The surface that this binder covers is a stretch of β-strand and the helix beside it, on a ubiquitin-like domain-containing protein from Agaricomycotina. The strand offers backbone hydrogen bonds and a pair of phenylalanines, while lysines on both strand and helix offer positive charges at the ends of long hydrocarbon stems.

The target sequence is: MSEDQAQEHQEQKVEDSNPTINIKVATAAGEEVFFKIKRSTKLSKLQGAYANKVGKDVSSIRFLYEGVRINDDDTPASLDMEDNDTIDVMVEQVGGSL

We start from this 83-residue minibinder: SNVEDFPVPITVKGPSGRTWSVIFEAFLDGRRVEFIAAGTHPKDKPSTAEEDDAEFAAVIAKHKRAGKAELLKMVRARLAARQ

A model of the two together, with the target as the first chain:
């Protein structure tokens, strides 16, 4: 009990300023790319890494968090993202109901 | 450009037997070298988000040291050239 509590306090102490966060980037087709980044990292870096991983021009991809476009200055911290949150990707071509 | 210089791609099996494709990248954030990891696996069998997260974390932990060492070697070479 007390050793477990001590470990928990140590973990809390480390995480307040620069913890990492897991974020998934998902397409309408159900493809997912898993990211581990710091909460202070600009999401433009995640966007570039995603484009590189999928072999596309980052300018051809729209990234949305909770239905809102992500700005160049946004970070997981500035958007108050939680661990395992999802960023949605939309490409130029509509894949919709048809 | 920075996306062309530094990817360290690996393909590894996770604990569940699924194949992961992972890339490690480095970039500067002010004076710090920052690392980002990106991974994918096929969606050919069901899993929960918790299972996927735990497996991704295990894969990254196992391979981060080697990827980080390679990237830090490149950073050291750049700093030496500036002397």
């Amino acid at each position: 009990m007390s050793e477990d509590q001590a470990q928990e306090h140590q973990e809390q102490k480390v995480e307040d300023s620069n913890p990492t966060i897991n974020i998934k980037v998902a397409t309408a087709a159900g493809e997912e790319v898993f990211f581990k980044i710091k909460r202070s990292t600009k999401l433009s870096k995640l966007q570039g890494a995603y484009a590189n991983k999928v072999g596309k021009d980052v300018s051809s991809i729209r990234f949305l968090y909770e239905g809102v476009r992500i700005n160049d200055d946004d970070t997981p911290a500035s958007l108050d993202m939680e661990d395992n949150d999802t960023i949605d990707v939309m490409v130029e071509q509509v894949g919709g109901s048809l | 450009s920075n996306v062309e210089d530094f990817p360290v791609p690996i393909t590894v099996k996770g604990p569940s037997g699924r194949t992961w494709s992972v890339i490690f990248e480095a970039f500067l954030d002010g004076r710090r070298v920052e690392f980002i990891a990106a991974g994918t696996h096929p969606k050919d069998k069901p899993s929960t988000a918790e299972e996927d997260d735990a497996e991704f974390a295990a894969v990254i932990a196992k391979h981060k040291r080697a990827g980080k060492a390679e990237l830090l070697k490149m950073v050291r070479a750049r700093l030496a050239a500036r002397q």

The binder's third strand pairs with the target strand, with backbone hydrogen bonds from Ala37 to target Lys36 and from Gly39 to target Phe34. Its second strand runs past the target helix, and its first helix lies over the target strand. All structures and binding effects here are computed estimates that still await experimental confirmation. Each round makes one substitution in the best binder so far, which we call the reference.

Round 1 looks at Val22Tyr, in the second strand, and the prediction is sharply reduced binding. Valine makes no lasting contact with the target, and the tyrosine variant cannot be placed on the target with confidence. The contacts therefore do not explain the loss, though the larger ring may disturb the binder's own packing.

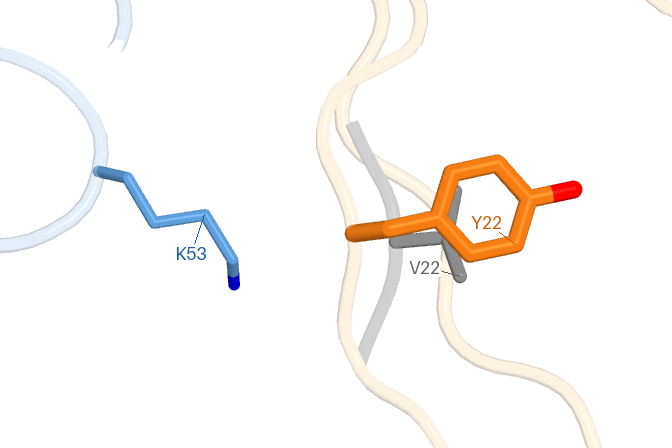
Val22Tyr is laid onto the earlier design's pose near target Lys53, with the old side chain in gray, the new one in orange and the target in blue. The close-ups each come from a single predicted structure, whose polar contacts are dashed; some don't hold up in repeat predictions, and the text doesn't count them.

As a variant of the reference, Trp20Tyr in round 2 is predicted to be a far weaker binder. Trp20, also in the second strand, rests against target Phe34, and with tyrosine no reliable bound arrangement emerges. Being aromatic seems insufficient here, perhaps because the contact depends on the breadth of tryptophan's fused rings.

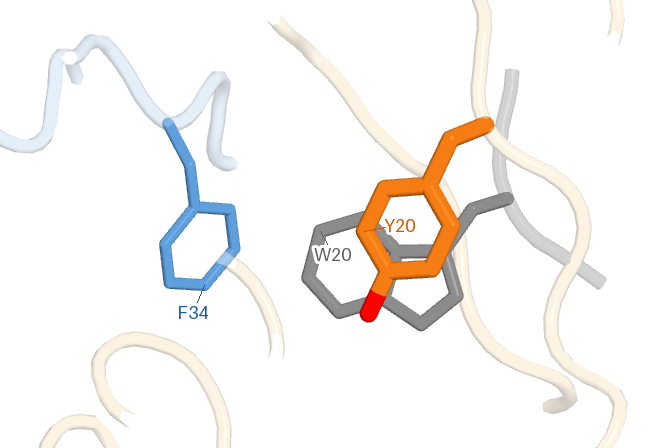
Trp20Tyr is overlaid on the earlier design's pose beside target Phe34.

For round 3, we estimate that Phe56Val greatly diminishes binding. From the binder's first helix, phenylalanine reaches across target Phe34, Phe35 and Lys36, whereas the valine variant has no dependable docked structure. Valine is hydrophobic but short and branched, so it probably cannot span the same patch.

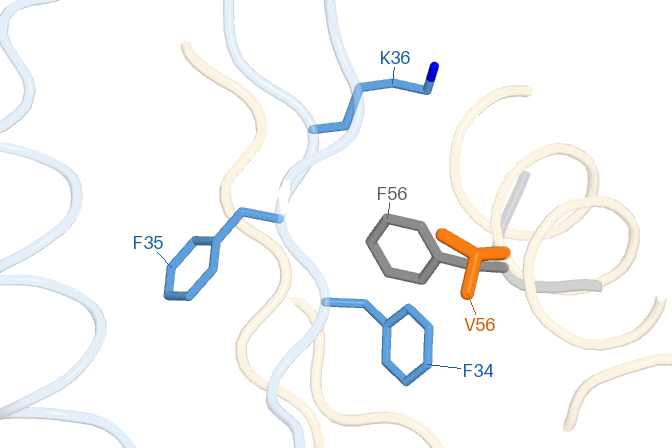
Phe56Val is overlaid on the earlier design's pose with target Phe34, Phe35 and Lys36.

Should Asp29Glu be adopted in round 4, the target is expected to be held more tightly. Neither residue at this second-strand position keeps a steady hold on the target in this comparison, so the contacts leave the gain unexplained. Chemically, the substitution keeps the negative charge and extends it by one methylene group. Glu29 is carried forward into the reference.

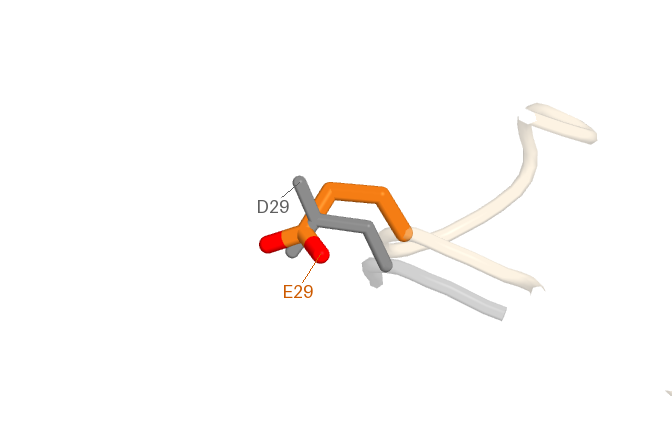
Asp29Glu is shown with no target residue close enough to be drawn.

The Glu25Tyr variant of round 5 is computed to be a much stronger binder than the reference. Glutamate, on the second strand, simply lies against target Ala49. Tyrosine lies against both Ala49 and Asn52 of the target helix, and hydrogen-bonds to Asn52 and to the backbone of Ala49. Its broad ring and polar tip plausibly suit a surface that offers both packing and hydrogen bonding. Elsewhere, binder Glu34 gains a salt bridge with target Lys45, and binder Ile36 trades contact with target Leu46 for Lys45. Tyr25 joins Glu29 in the reference.

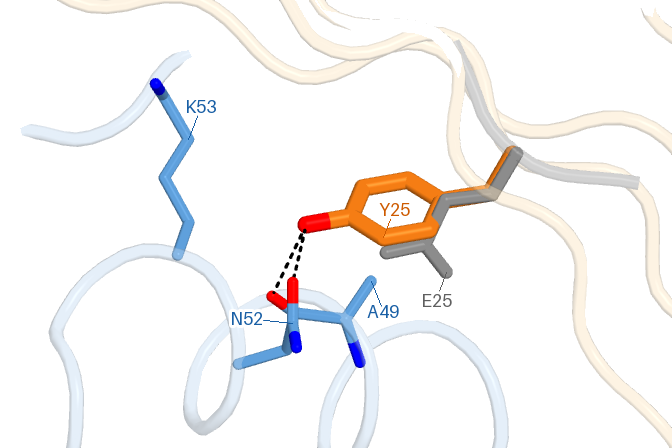
Glu25Tyr is shown with target Ala49, Asn52 and Lys53.

With Glu34Asp in round 6, the binder is predicted to bind the target less readily. Glutamate, on the third strand, touches target Thr41 and Lys45 and forms a salt bridge with the latter. The shorter aspartate pairs with target Lys38 instead. New contacts appear elsewhere, including binder Val3 with target Lys45 and binder Phe27 with target Thr41, but they do not make up the difference. Reach seems to matter as well as charge, and Glu34 stays.

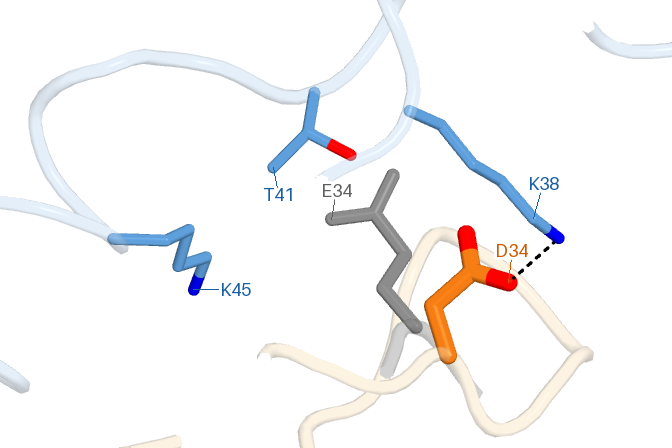
Glu34Asp is shown with target Lys38, Thr41 and Lys45.

Round 7 looks at Tyr25Asp, and the prediction is a large drop in binding. Tyrosine's packing and hydrogen bonds with target Ala49 and Asn52 vanish, and aspartate, probably too short to reach, puts nothing steady in their place. Binder Glu34 loses its salt bridge with target Lys45, and binder Ile36 returns from that lysine to target Leu46. This reverses the shifts of round 5, suggesting that Tyr25 also influences how the neighbouring strand sits.

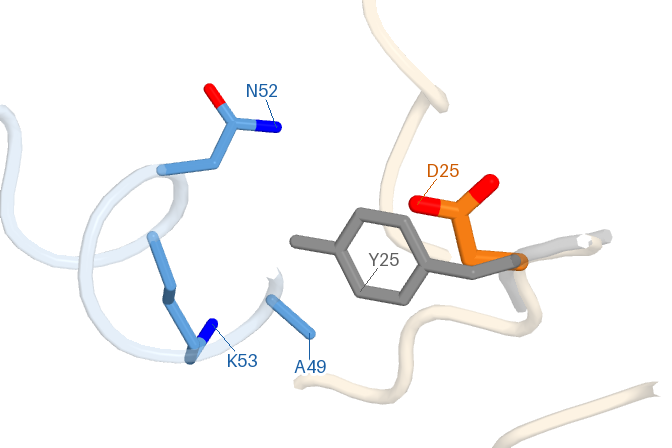
Tyr25Asp is shown with target Ala49, Asn52 and Lys53.

As a variant of the reference, Asp5Met in round 8 is modelled as a stronger binder. Aspartate, in the first strand, has no persistent target contact, while methionine settles against target Asn52. Binder Tyr25 also gains a hydrogen bond to the backbone of target Lys53. A flexible, nonpolar side chain is easier to strip of water than a carboxylate, which may help it cover more of the target helix. The reference now carries Met5, Tyr25 and Glu29.

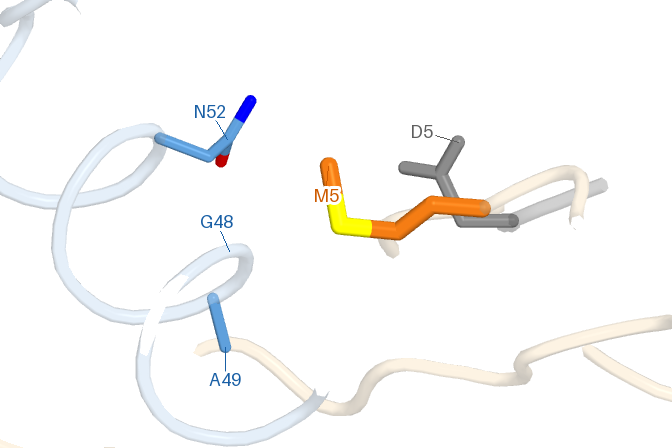
Asp5Met is shown with target Gly48, Ala49 and Asn52.

For round 9, we estimate that Gly39Ala leaves binding about the same. Both residues make the third strand's backbone hydrogen bond with target Phe34. The added methyl group appears to fit without contributing a new contact, and the reference keeps glycine.

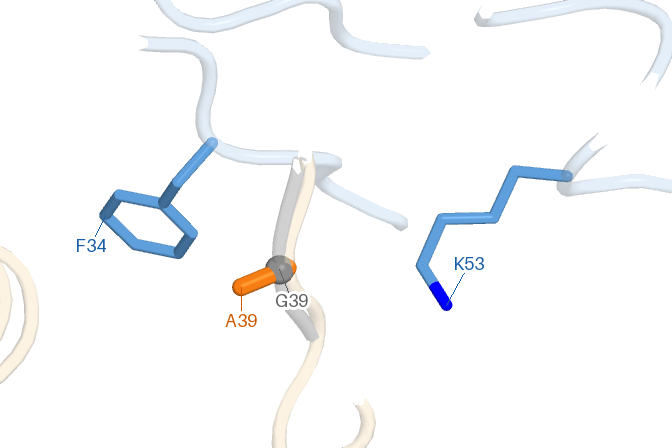
Gly39Ala is shown with target Phe34 and Lys53.

Should Asp52Val be adopted in round 10, the target is expected to be held about as tightly as before. Aspartate, in the binder's first helix, touches target Phe34 but lies near the like charge of target Glu32. Valine keeps the contact and removes the charge. Since that brings no clear benefit, the repulsion is probably mild, and Asp52 stays.

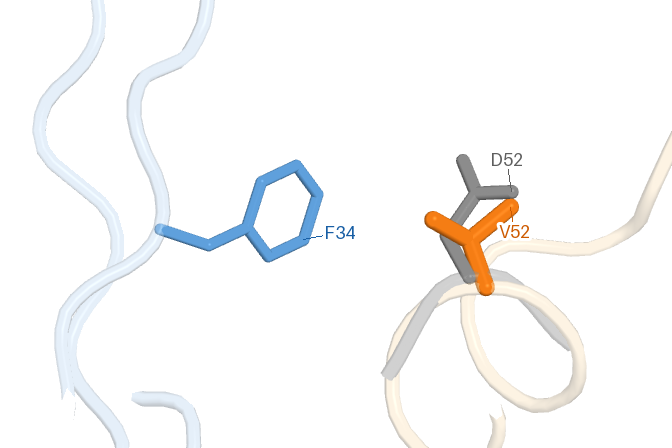
Asp52Val is shown beside target Phe34.

The Phe56Asp variant of round 11 is predicted to be a far weaker binder than the reference. In the current reference, the ring covers target Asn22, Phe34, Phe35 and Lys36, of which aspartate reaches only Phe34. Binder Asp52 also loses contact with target Phe34, and binder Lys43 loses its hydrogen bond to the backbone of target Gly30. Added contacts from binder Met5 and Glu34 do not compensate. As with valine, lost coverage is the likely cause, perhaps compounded by placing a charge against an aromatic patch.

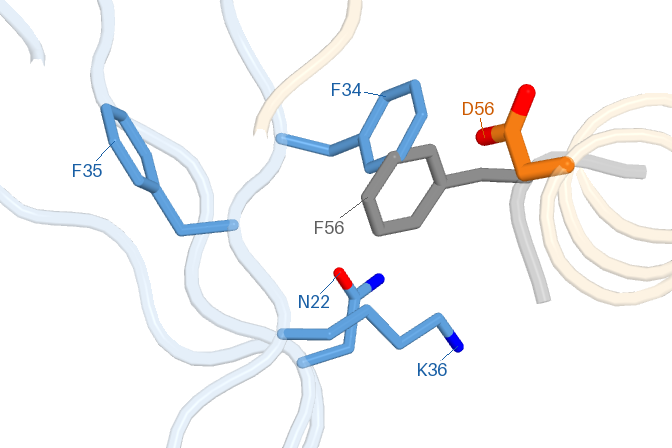
Phe56Asp is shown with target Asn22, Phe34, Phe35 and Lys36.

With Trp20Lys in round 12, the binder is computed to bind much less readily. Tryptophan's contact with target Phe34 is lost, and lysine finds no steady partner. The adjacent binder Ser21 gives up its hydrogen bonds to target Lys53, as does binder Tyr25, although Met5 and Glu34 pick up contacts. Together with the tyrosine result, this suggests that the broad indole ring helps seat the second strand.

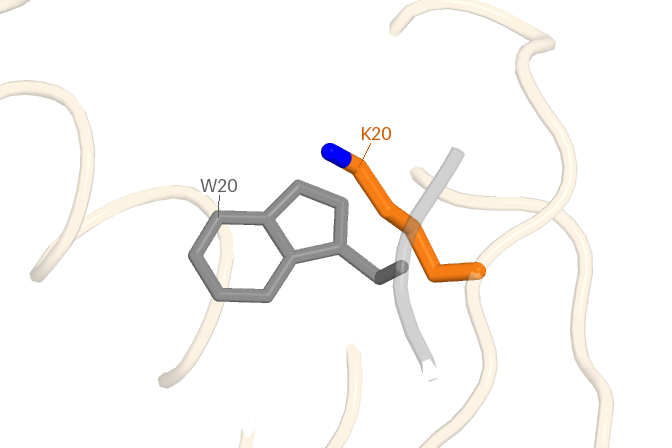
Trp20Lys is shown with the old binder laid onto the new pose and no target residue near enough to be drawn.

Round 13 looks at Gly39Glu, and the prediction is greatly reduced binding. The backbone hydrogen bond with target Phe34 survives, and the new side chain leans on that residue. However, binder Trp20 loses its own contact with Phe34, binder Ile36 loses target Phe35, and binder Tyr25 loses its bond to target Lys53. Gains at binder Met5 and Glu34 do not offset this. Unlike alanine, glutamate seems large enough to crowd out useful packing.

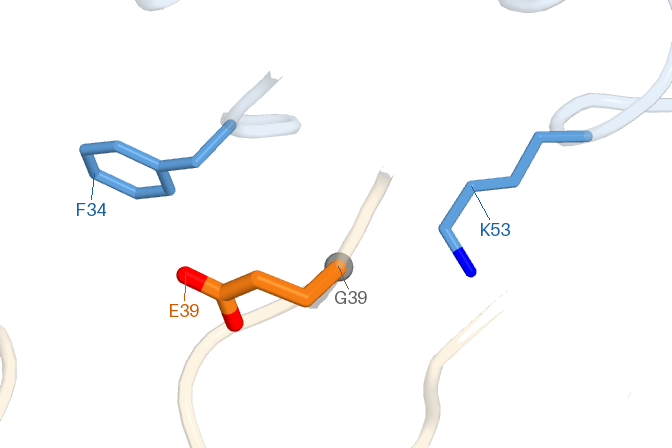
Gly39Glu is shown with target Phe34 and Lys53.

As a variant of the reference, Ala37Trp in round 14 is predicted to be about an equally effective binder. This third-strand position keeps its backbone hydrogen bond with target Lys36, and the indole adds packing against the same lysine. There is apparently room for bulk here, but an extra contact need not bring a net gain. Ala37 is retained.

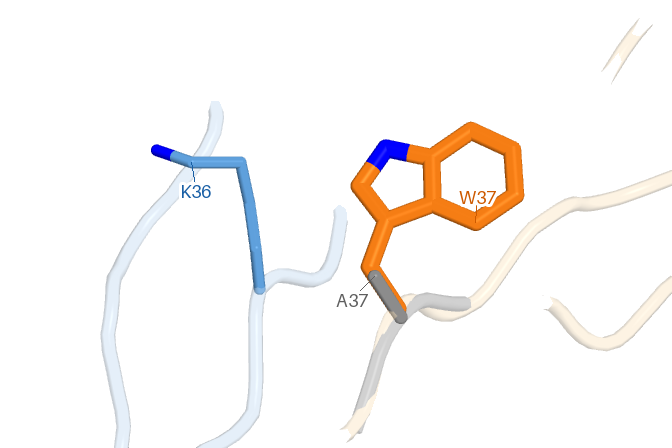
Ala37Trp is shown beside target Lys36.

For round 15, we estimate that Lys43Arg makes no real difference to binding. Lysine, in a binder loop, hydrogen-bonds to the backbone of target Gly30, while arginine only grazes target Ala29, Gly30 and Glu31. That hydrogen bond may be worth little, as is common where water competes for the same groups. Lys43 stays.

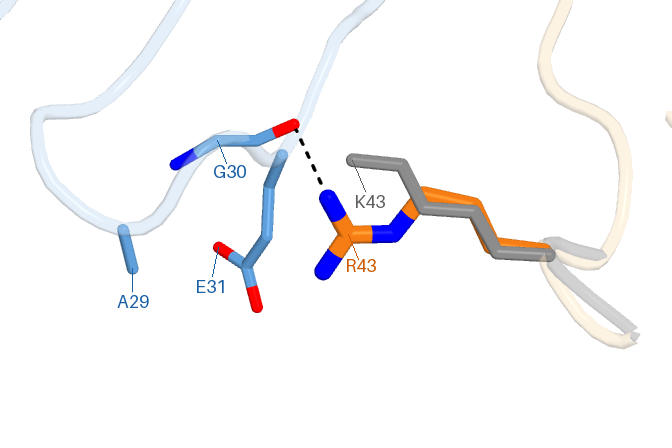
Lys43Arg is shown near target Ala29, Gly30 and Glu31, with the old binder laid onto the new pose.

Should Phe56Thr be adopted in round 16, the target is expected to be held far more weakly. Threonine keeps contact with target Phe34 but gives up Asn22, Phe35 and Lys36, and binder Asp53 loses a salt bridge with target Lys24. Nonpolar, charged and neutral polar replacements have now all fared badly here, which points to their shared small size as the problem.

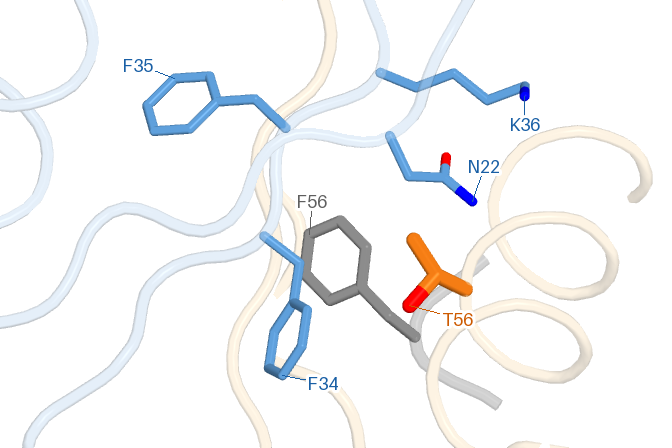
Phe56Thr is shown with target Asn22, Phe34, Phe35 and Lys36.

The Phe56Trp variant of round 17 is much like the reference in predicted binding. Tryptophan still covers target Asn22, Phe34 and Phe35. It loses the packing on target Lys36 but adds hydrogen bonds to Asn22 and the backbone of Phe35. This supports the idea that the patch needs a large aromatic ring, and that either of these will serve. The reference keeps Phe56.

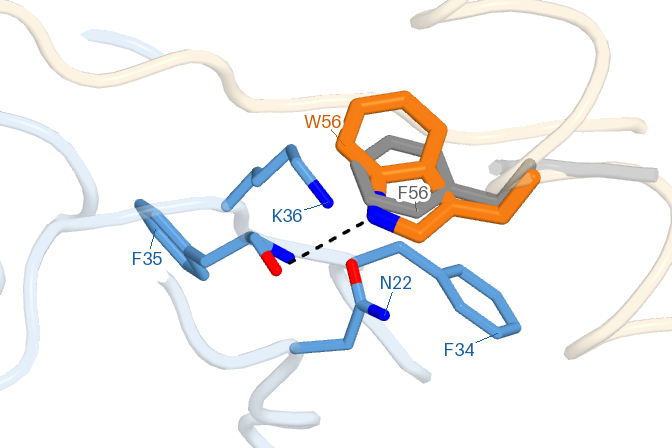
Phe56Trp is shown with target Asn22, Phe34, Phe35 and Lys36.

With Gly39Trp in round 18, the binder is predicted to bind less readily. Tryptophan preserves glycine's backbone hydrogen bond and spreads over target Asn22, Phe34, Phe35 and Lys36, while binder Met5 gains target Gly48 and Ala49. Yet binder Trp20 again parts from target Phe34, and binder Ser21 loses its hydrogen bonds to target Lys53. The new packing may repay some of the cost of crowding, which would explain why the loss is smaller than with glutamate.

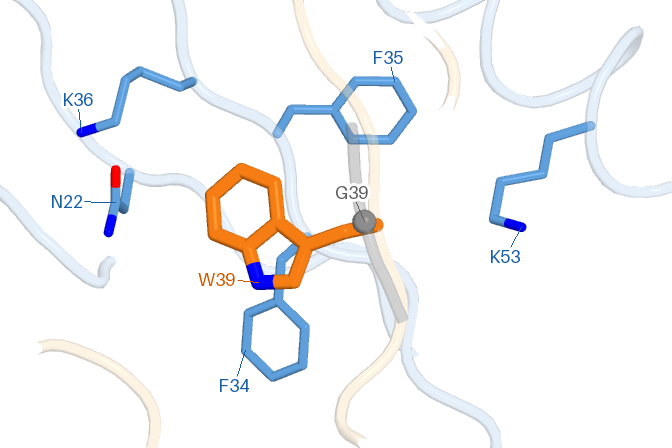
Gly39Trp is shown with target Asn22, Phe34, Phe35, Lys36 and Lys53, with the old binder laid onto the new pose.

Round 19 looks at Asp52Ser, and the prediction is essentially unchanged binding. Serine, like aspartate, touches target Phe34, and it removes the like charge near target Glu32. Acidic, nonpolar and small polar side chains perform alike, so this position appears tolerant. The substitution is not carried forward.

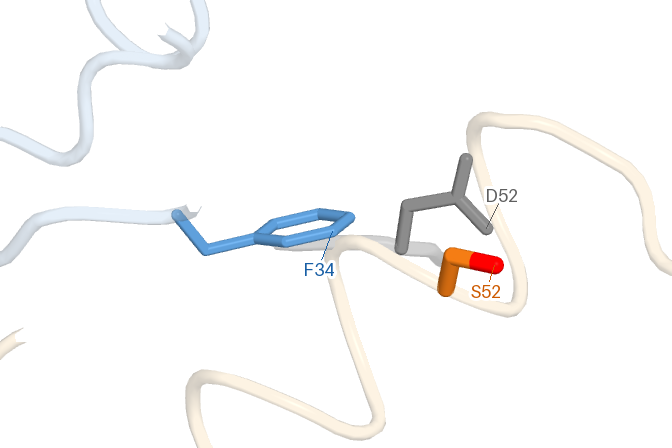
Asp52Ser is shown beside target Phe34.

The best design overall is the reference set in round 8, which combines Asp5Met, Glu25Tyr and Asp29Glu. It is predicted to bind far better than the start, and its interface is modelled with confidence.

Its sequence is: SNVEMFPVPITVKGPSGRTWSVIFYAFLEGRRVEFIAAGTHPKDKPSTAEEDDAEFAAVIAKHKRAGKAELLKMVRARLAARQ

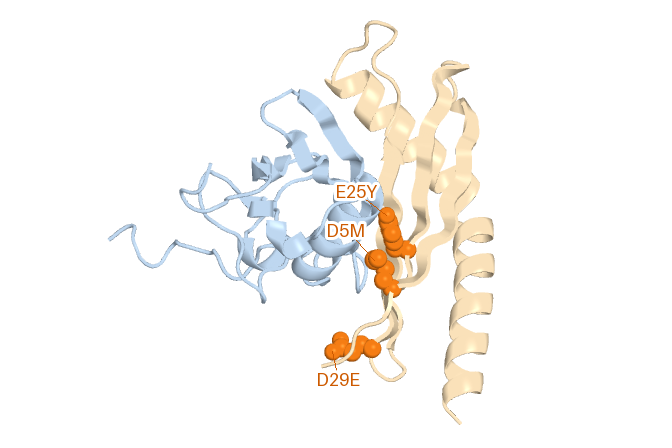
The whole final complex is shown with the target in pale blue, the binder in pale orange and the side chains that differ from the start as orange spheres.

What, then, does this target want? Along its strand, the predictions favor backbone pairing through binder positions 37 and 39, flanked by large aromatic side chains. These are tryptophan at position 20, against target Phe34, and phenylalanine or tryptophan at position 56, over target Asn22, Phe34 and Phe35. Binder position 39 does best as glycine or alanine, apparently leaving room for Trp20.

Along the target helix, the predictions favor tyrosine at binder position 25, for packing and hydrogen bonds around target Ala49, Asn52 and Lys53, and methionine at position 5, against target Asn52. They prefer glutamate to aspartate at binder positions 29 and 34. Both glutamates form salt bridges with target Lys45 in the final model, although Glu29 shows no such contact when first introduced.

Binder positions 37, 43 and 52 accept the substitutions tried with little predicted effect. The choices to avoid are small side chains at 56, tyrosine or lysine at 20, bulky side chains at 39, tyrosine at 22, and aspartate at 25 or 34.